# Swap by swap: a minibinder for a HEPN domain-containing protein

The target is a HEPN domain-containing protein from Phascolarctobacterium.

Target sequence: MNFGRYKRIGKMRYVKKGTEIADEYSVYATNDEKAADVLLKNGLYNESAYYYIQAMEKVVKTAISSKIDVTNTYYAAKLKAIGHSLDLAIDFFLELLVYGKDDVLSQQLEHQLKAVVFKNVRFSSLHNNIRYPIYSEKWGSYGFLEISREDCEELQHMLKVLKEYMKQIQVMI

Starting binder: SEFMEFTDEEIEEIAKQVAKKVKKIKKKKGMSDEEAEELFMRLLSFILPPVSDEEKEELAEKILSQ

Predicted complex (target, then binder):
């Protein structure tokens, strides 16, 4: 069997400059937001929430990519390790913003991003749990996390607040 | 929105750290003094919303001009 014989869906396009990567993430974030808005209008709230979370991840990666050269092997590896985790993307952004310092400025910036912008939401479990049944050993069966319209509207608002936060603060990287 | 409460000393320390970053940006981008002060005021207002405009202006005059 030849490993190169799988049917291909889609067409690869490559860019070379780090500044182009930030623009590409921004386009993806915009498209995810548009998808989430359509899903919200059609009452598909779990699906809408998924795309708002994906859009926020890409907004964070836009900010990261706009300030450092993510074609550098070290940073490319860090982005690969983050995968699709909004939580890990937030941590990487904070690392760049405060550079591991634990002074009062660093504490305030972390508080603003995690507590004020993101409302202390933990996204890693939420990202998967809104798309799949969740087995509970205690219950001996499956739970289903149901996202309300109000939850989606909160995530939609959070995305708008995040965009403004990034606009104001990313210059400090 | 919810804010951490800071002493006057902590507010001044935050302002000094913001000023340090603004001075670095000013040098890299060739900003005018007016542009750098505007950036400092914008960042300080965003990072420390409860601090009055008068106090922020005093901090800018004291710290950024050094």
């Amino acid at each position: 069997m030849n490993f190169g014989r799988y049917k291909r869906i889609g067409k690869m396009r490559y860019v070379k400059k780090g500044t182009e990567i930030a623009d590409e993430y921004s386009v993806y974030a915009t498209n995810d937001e548009k998808a989430a808005d359509v899903l919200l209008k059609n009452g598909l709230y779990n699906e809408s929430a998924y795309y708002y979370i994906q859009a926020m991840e890409k907004v964070v990666k836009t900010a990261i990519s706009s300030k450092i050269d993510v074609t550098n092997t070290y940073y490319a590896a860090k982005l690969k390790a983050i995968g699709h985790s909004l939580d890990l993307a937030i941590d990487f952004f904070l690392e760049l913003l405060v550079y591991g310092k634990d002074d009062v400025l660093s504490q305030q910036l972390e508080h603003q991003l995690k507590a004020v912008v993101f409302k202390n939401v933990r996204f890693s479990s939420l990202h998967n749990n809104i798309r799949y049944p969740i087995y509970s050993e205690k219950w001996g069966s499956y739970g289903f996390l149901e996202i309300s319209r109000e939850d989606c509207e909160e995530l939609q608002h959070m995305l708008k607040v995040l965009k403004e936060y990034m606009k104001q603060i990313q210059v400090m990287i | 929105s919810e804010f951490m409460e800071f002493t006057d000393e902590e507010i001044e320390e935050i302002a000094k750290q913001v000023a340090k970053k603004v001075k670095k940006i000013k040098k890299k981008k060739g900003m005018s003094d007016e542009e750098a002060e505007e950036l400092f005021m914008r960042l300080l207002s965003f990072i420390l919303p409860p601090v009055s405009d008068e106090e922020k202006e005093e901090l800018a005059e004291k710290i950024l001009s050094q």

Every structure and every verdict on binding here comes from a computed prediction of the interface, not a measurement.

## Round 1: F6S, E13W, F46V and I47H

With F6S, E13W, F46V and I47H, the binder ranks far worse than the start. Originally, its F46 rests against target Y165, Q168 and I169, and its I47 against L105 and L109, while F6 and E13 meet target Q108 and V104. The variant cannot be placed reliably. Shrinking two aromatics and making position 47 polar plausibly costs hydrophobic contact, but no single swap can be blamed.

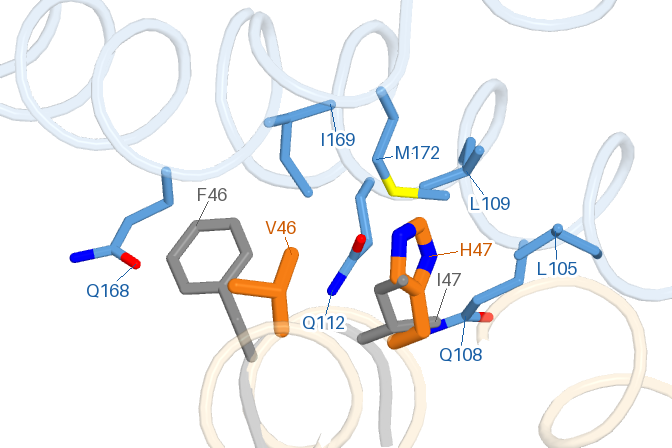
I47H and F46V laid onto the earlier pose, with old side chains gray, new ones orange and target residues, including L109 and I169, blue. Only one of the repeated predictions is pictured each time, with dashes for its possible hydrogen bonds; the description keeps to bonds found in a majority of the models.

## Round 2: E13D

E13D leaves predicted binding about unchanged. In the binder's first helix, the shorter aspartate keeps the negative charge but no longer stays against target V104, suggesting that this contact contributes little. The start remains the running best.

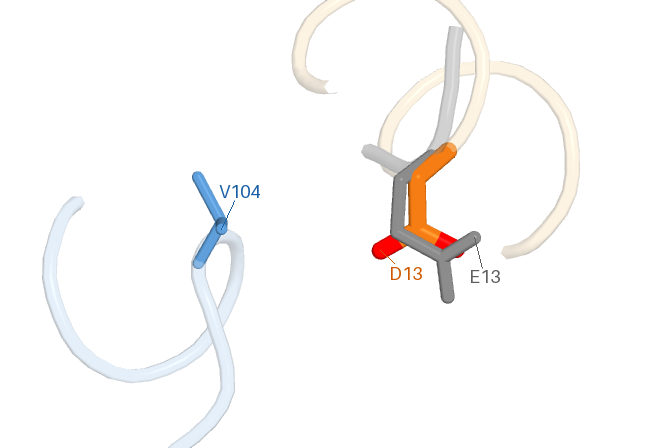
E13D beside target V104.

## Round 3: E2S, K21E, L43S and F46M

E2S, K21E, L43S and F46M together are predicted to weaken binding greatly. Binder E2 only skims the target, but K21 hydrogen-bonds to the backbone of target M172, and L43 covers V171 and M172. Glutamate cannot donate that bond, serine offers little nonpolar surface, and methionine lacks F46's ring. Any of these could matter, and the modelled complex is too uncertain to say which.

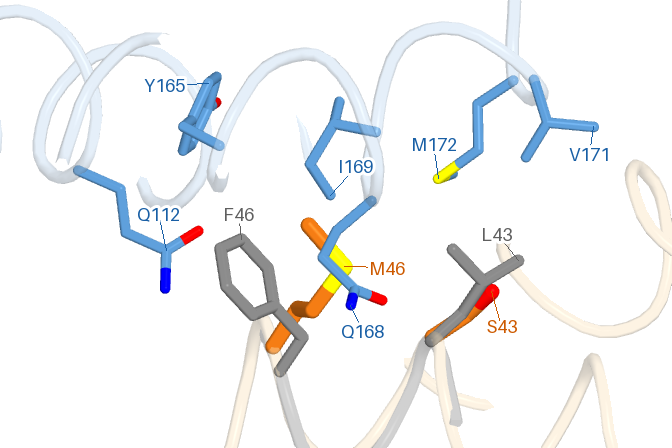
F46M and L43S laid onto the earlier pose, near target Y165, I169, V171 and M172.

## Round 4: L43F

On its own, L43F scores below the running best. The leucine, in the binder's second helix, sits against target V171 and M172, whereas the variant finds no dependable placement. Both side chains are hydrophobic, so the ring's size or shape is the likely problem.

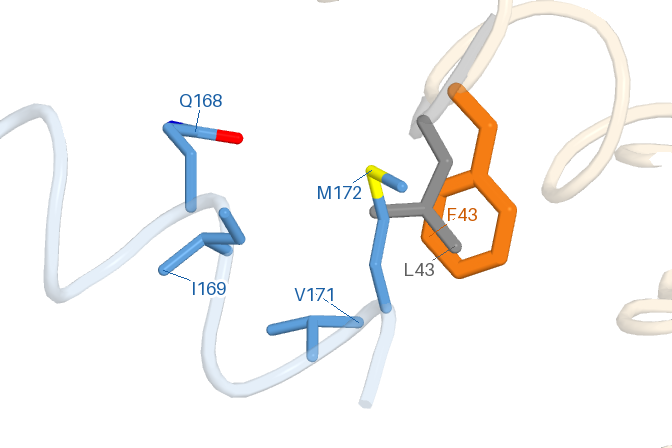
L43F with target Q168, I169, V171 and M172.

## Round 5: I14F, Q17K, L43T and I47N

Predicted affinity is much lower with I14F, Q17K, L43T and I47N. In the starting binder, I14 lies against target V104 and L105, and Q17 hydrogen-bonds to target D103. The variant's contacts are uncertain, though polar residues at 43 and 47 probably suit their hydrophobic surroundings poorly.

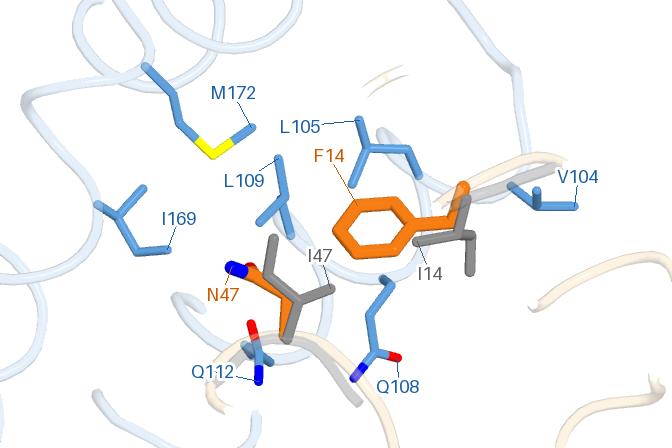
I47N and I14F laid onto the earlier pose, near target V104, L105 and L109.

## Round 6: F6Y and K21R

The pair F6Y and K21R ranks far better and becomes the running best. In the binder's N-terminal loop, tyrosine keeps the ring's contact with target Q108, adds a hydrogen bond to it and reaches V104. Arginine keeps lysine's interactions with target M172, and its broader head also hydrogen-bonds to the L97 backbone and meets Y99.

Elsewhere, binder E2 gains a salt bridge with target K119, and binder M4 leaves target Q107. Both swaps extend existing chemistry, and either or both may supply the gain.

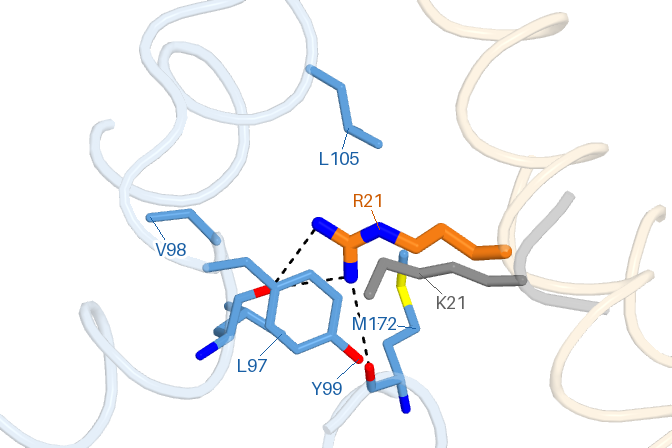
K21R among target L97, Y99 and M172.

## Round 7: F3Y

F3Y ranks about level with the running best and is not kept. Either ring only grazes target H111, so the added hydroxyl seems to have little to do. A new contact between binder E2 and target V116 brings no evident benefit.

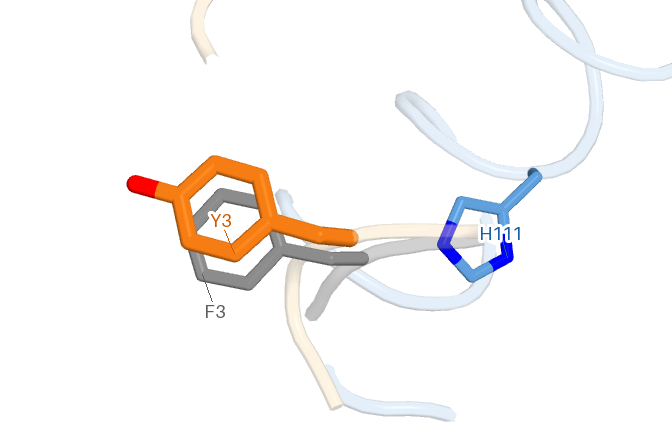
F3Y beside target H111.

## Round 8: R21Q and P50G

Predicted binding is sharply reduced by R21Q and P50G. Glutamine still touches target M172, but trades arginine's two backbone partners for V171 and loses Y99. Binder E13 also ends up near target D102, where like charges may repel. Loop position 50 has no lasting target contact either way, although glycine could loosen the binder itself.

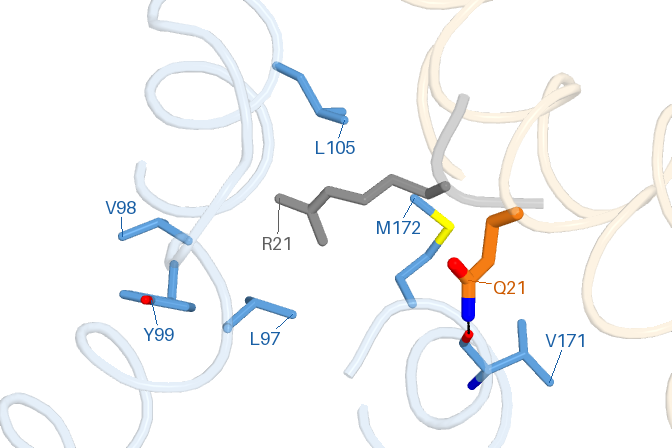
R21Q with target L97, Y99, V171 and M172.

## Round 9: M4R, Q17T, R42N and F46L

Combining M4R, Q17T, R42N and F46L puts the design far below the running best. Binder R42 hydrogen-bonds to both the side chain and backbone of target Q168, and the shorter asparagine loses both bonds. R4 only brushes target H111, where methionine sat snugly. Binder T17 and L46 keep their predecessors' partners, so positions 42 and 4 are the more visible suspects.

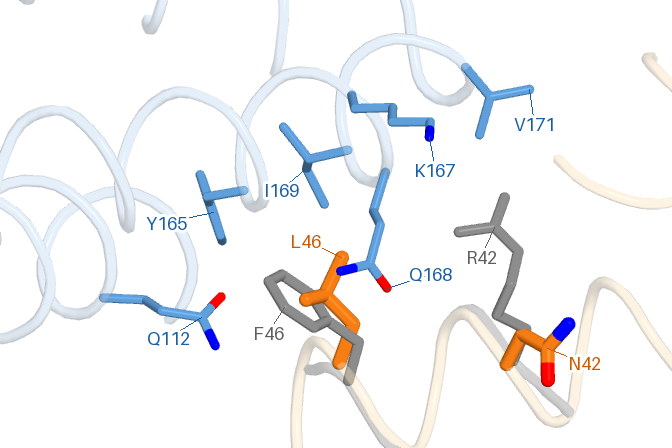
F46L and R42N near target Y165, Q168 and I169.

## Round 10: S1Q, E10A, L39I and R42K

A design carrying S1Q, E10A, L39I and R42K ranks far worse. Lysine preserves the charge at 42 but not the hydrogen bonds to target Q168, hinting that arginine's forked head matters. Alanine at 10 also gives up most of its contact with target V104. Binder positions 1 and 39 are marginal before and after.

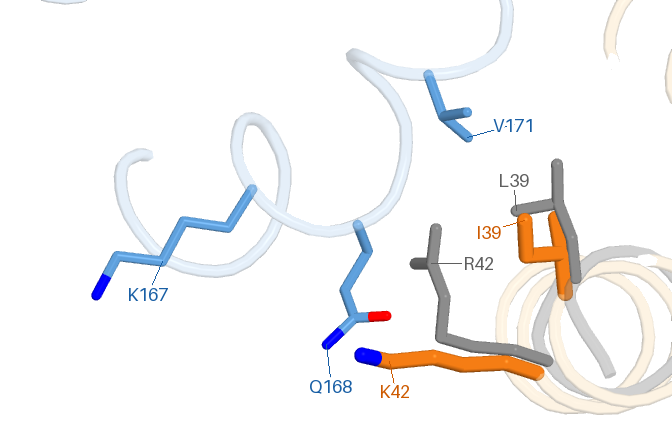
R42K and L39I with target K167, Q168 and V171.

## Round 11: Y6L and R21Q

Y6L with R21Q gives much lower predicted affinity. Leucine loses tyrosine's hydrogen bond to target Q108 and its contact with V104. Glutamine touches target M172 but makes neither of arginine's backbone bonds. As in round 8, binder E13 sits close to the like charge of target D102, which may add to the cost.

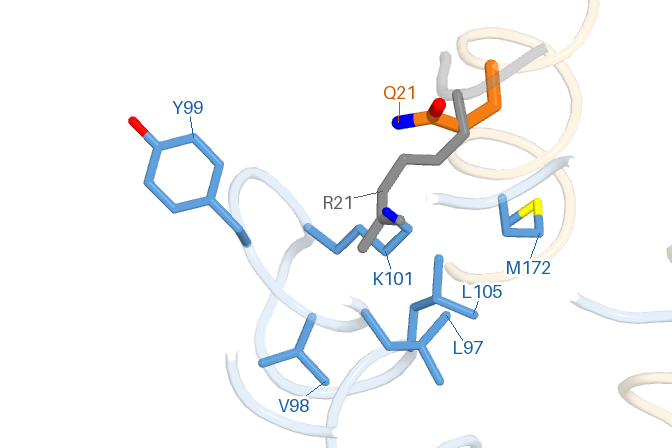
R21Q near target L97, Y99, K101 and M172.

## Round 12: E10Q

Predicted binding is essentially unchanged by E10Q, and the running best stays. Acid and amide both lie against target V104, so the charge appears unimportant here. The salt bridge from binder E2 to target K119 disappears without an evident penalty.

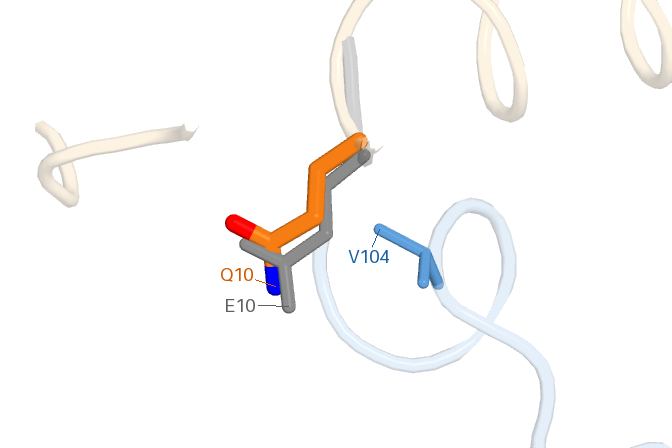
E10Q beside target V104.

## Round 13: E2R and R42Q

E2R and R42Q are predicted to weaken binding severely. Reversing the charge at 2 removes the salt bridge with target K119 and a backbone hydrogen bond to H111. Glutamine at 42 fails to hold target Q168. Since the salt bridge looks dispensable in round 12, the lost hydrogen bonds are the likelier cause.

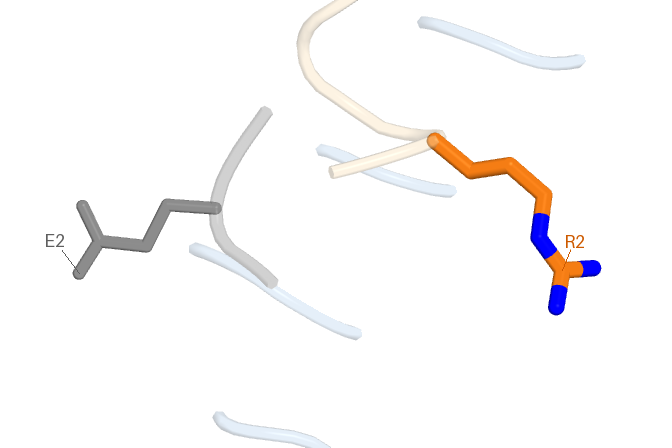
E2R, with the old binder laid onto the new pose and no target residue close enough to draw.

## Round 14: E10H, R21P, F46L and I47L

The set E10H, R21P, F46L and I47L scores far below the running best. No trustworthy arrangement of the complex emerges. Proline cannot replace arginine's bonds to target L97 and M172, and may distort the first helix. The two leucines also reshape the surface facing target L109 and I169, so the cause stays open.

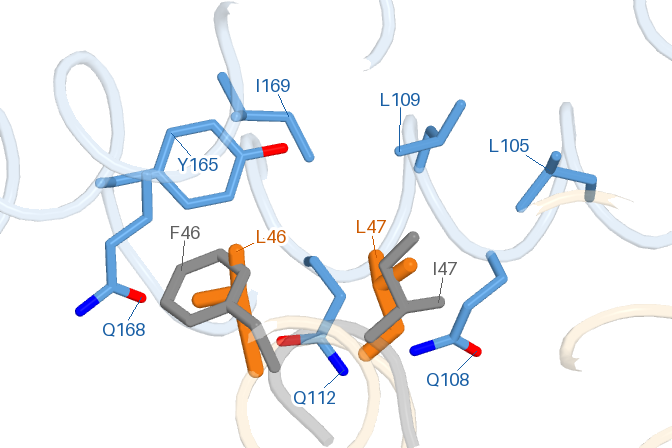
I47L and F46L near target L105, L109, Y165 and I169.

## Round 15: I47T

I47T alone greatly reduces predicted binding. Isoleucine spans two target helices, touching L105 and L109 on one and I169 and M172 on the other. Of these, threonine keeps only L105, and its backbone still bonds to target Q108 but no longer to Q112. A smaller, polar side chain apparently cannot fill this hydrophobic groove.

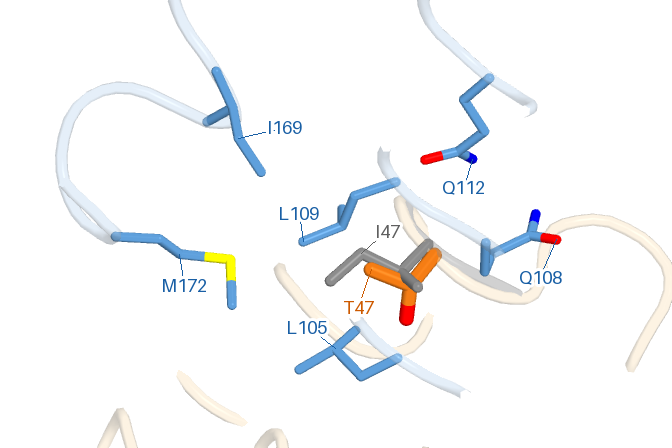
I47T among target L105, L109, I169 and M172.

## Round 16: Y6I, E13F, V18I and R21K

After Y6I, E13F, V18I and R21K, the binder ranks far worse. Isoleucine at 6 loses the hydrogen bond to target Q108, and lysine loses those to L97 and M172. Binder F13 adds contact with target D103, while position 18 shifts from target L105 to M172. Replacing both residues gained in round 6 plausibly outweighs the new contacts.

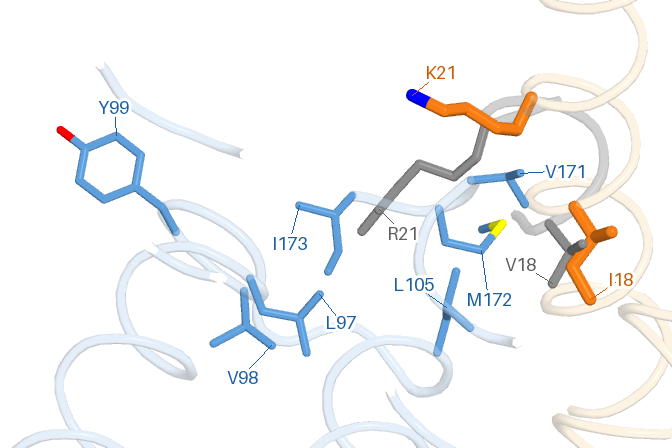
R21K and V18I with target L97, Y99, L105 and M172.

## Round 17: F3E

F3E improves predicted binding and is carried forward. Like phenylalanine, glutamate makes only glancing contact with target H111. Binder I14 newly reaches target Q108, but the contacts do not clearly explain the gain.

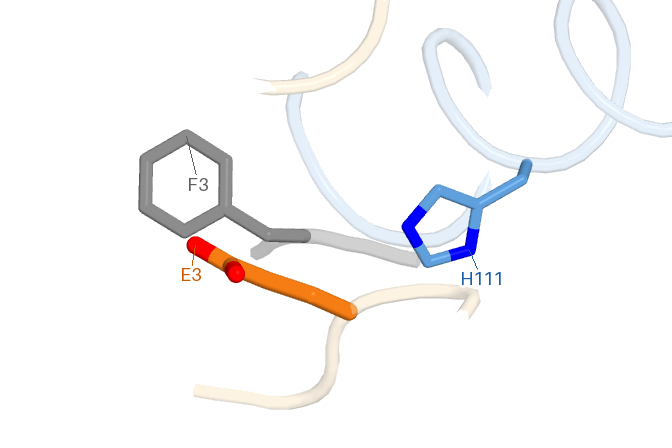
F3E beside target H111.

## Round 18: M4L, E13R, R21Q and I25V

With M4L, E13R, R21Q and I25V, the design scores above the running best and replaces it. R13 forms salt bridges with target D102 and D103 while staying against V104, and binder Q17 gains hydrogen bonds to D102. L4 touches target Q107 as well as H111, and V25 keeps its contact with target V171.

Q21 again trades arginine's backbone bonds for one to target V171. In rounds 8 and 11, this swap comes with E13 near D102, so turning that repulsion into attraction may be what makes it tolerable. None of the four swaps is tested alone, however.

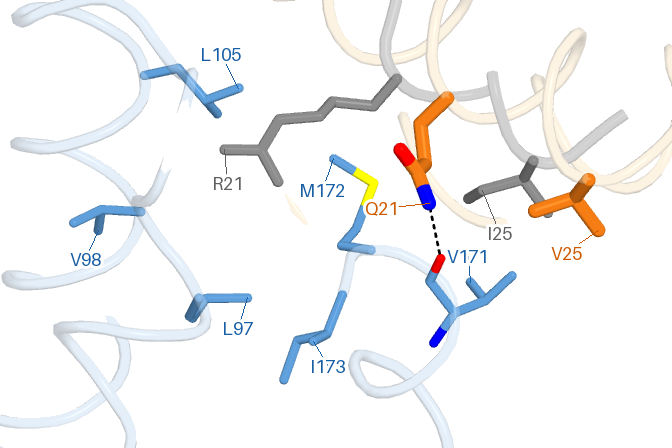
R21Q and I25V near target L97, V171 and M172.

## Round 19: L43M

Predicted affinity is lower with L43M, so leucine stays. Methionine still meets target V171 and M172, but its neighbors slip: binder Q21 and V25 lose their interactions with V171, and R42 loses its bond to the backbone of target Q168. Together with L43F, this suggests that the site favors leucine's particular shape.

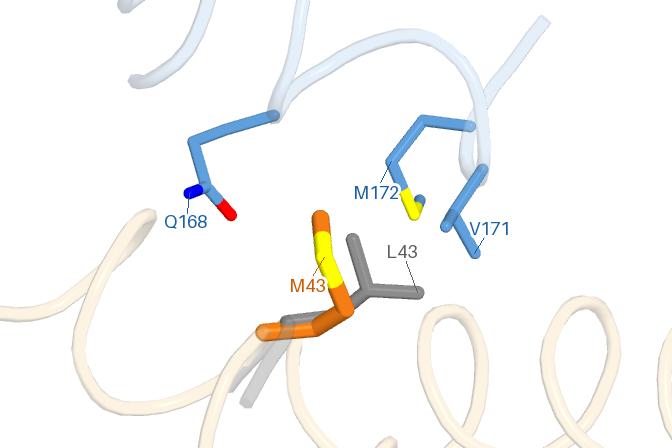
L43M with target Q168, V171 and M172.

## The overall best

The round 18 design ranks far better than the start and has a confidently predicted interface. It carries F3E, M4L, F6Y, E13R, K21Q (by way of arginine) and I25V.

Final binder: SEELEYTDEEIERIAKQVAKQVKKVKKKKGMSDEEAEELFMRLLSFILPPVSDEEKEELAEKILSQ

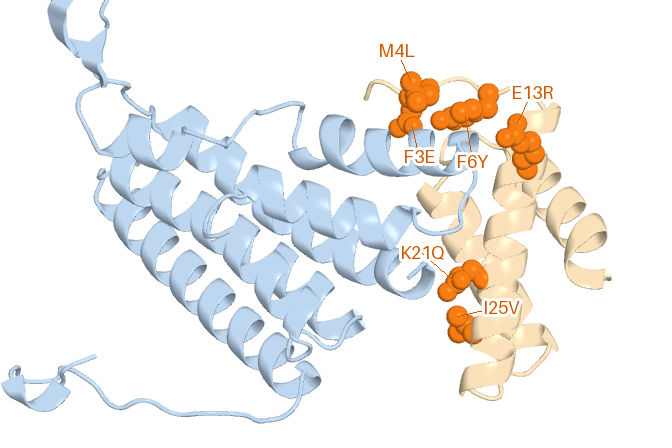
The whole final complex, with the target pale blue, the binder pale orange and side chains that differ from the start as orange spheres.

## What this target wants from a binder

The predictions favor a closely fitted hydrophobic center on the binder's second helix: I47 against target L109, I169 and M172, and L43 against V171 and M172. Single swaps argue against threonine at 47 and against phenylalanine or methionine at 43. An aromatic F46 beside target Y165 and an R42 that hydrogen-bonds to target Q168 also look worth keeping, though both are only ever changed alongside other residues.

Around that center, the models favor polar groups with the right reach. Binder Y6 offers target Q108 both a ring and a hydrogen bond, while R13 and Q17 complement the target's acidic D102 and D103. Position 21 does best donating hydrogen bonds to the target backbone, with arginine or, in the design that also has R13, glutamine.

The predictions discourage a negative charge close to target D102, small polar residues in the hydrophobic center and, more tentatively, proline in the first helix. There is more freedom at the edges, where binder position 10 accepts glutamine and position 3 does better with glutamate than with an aromatic ring.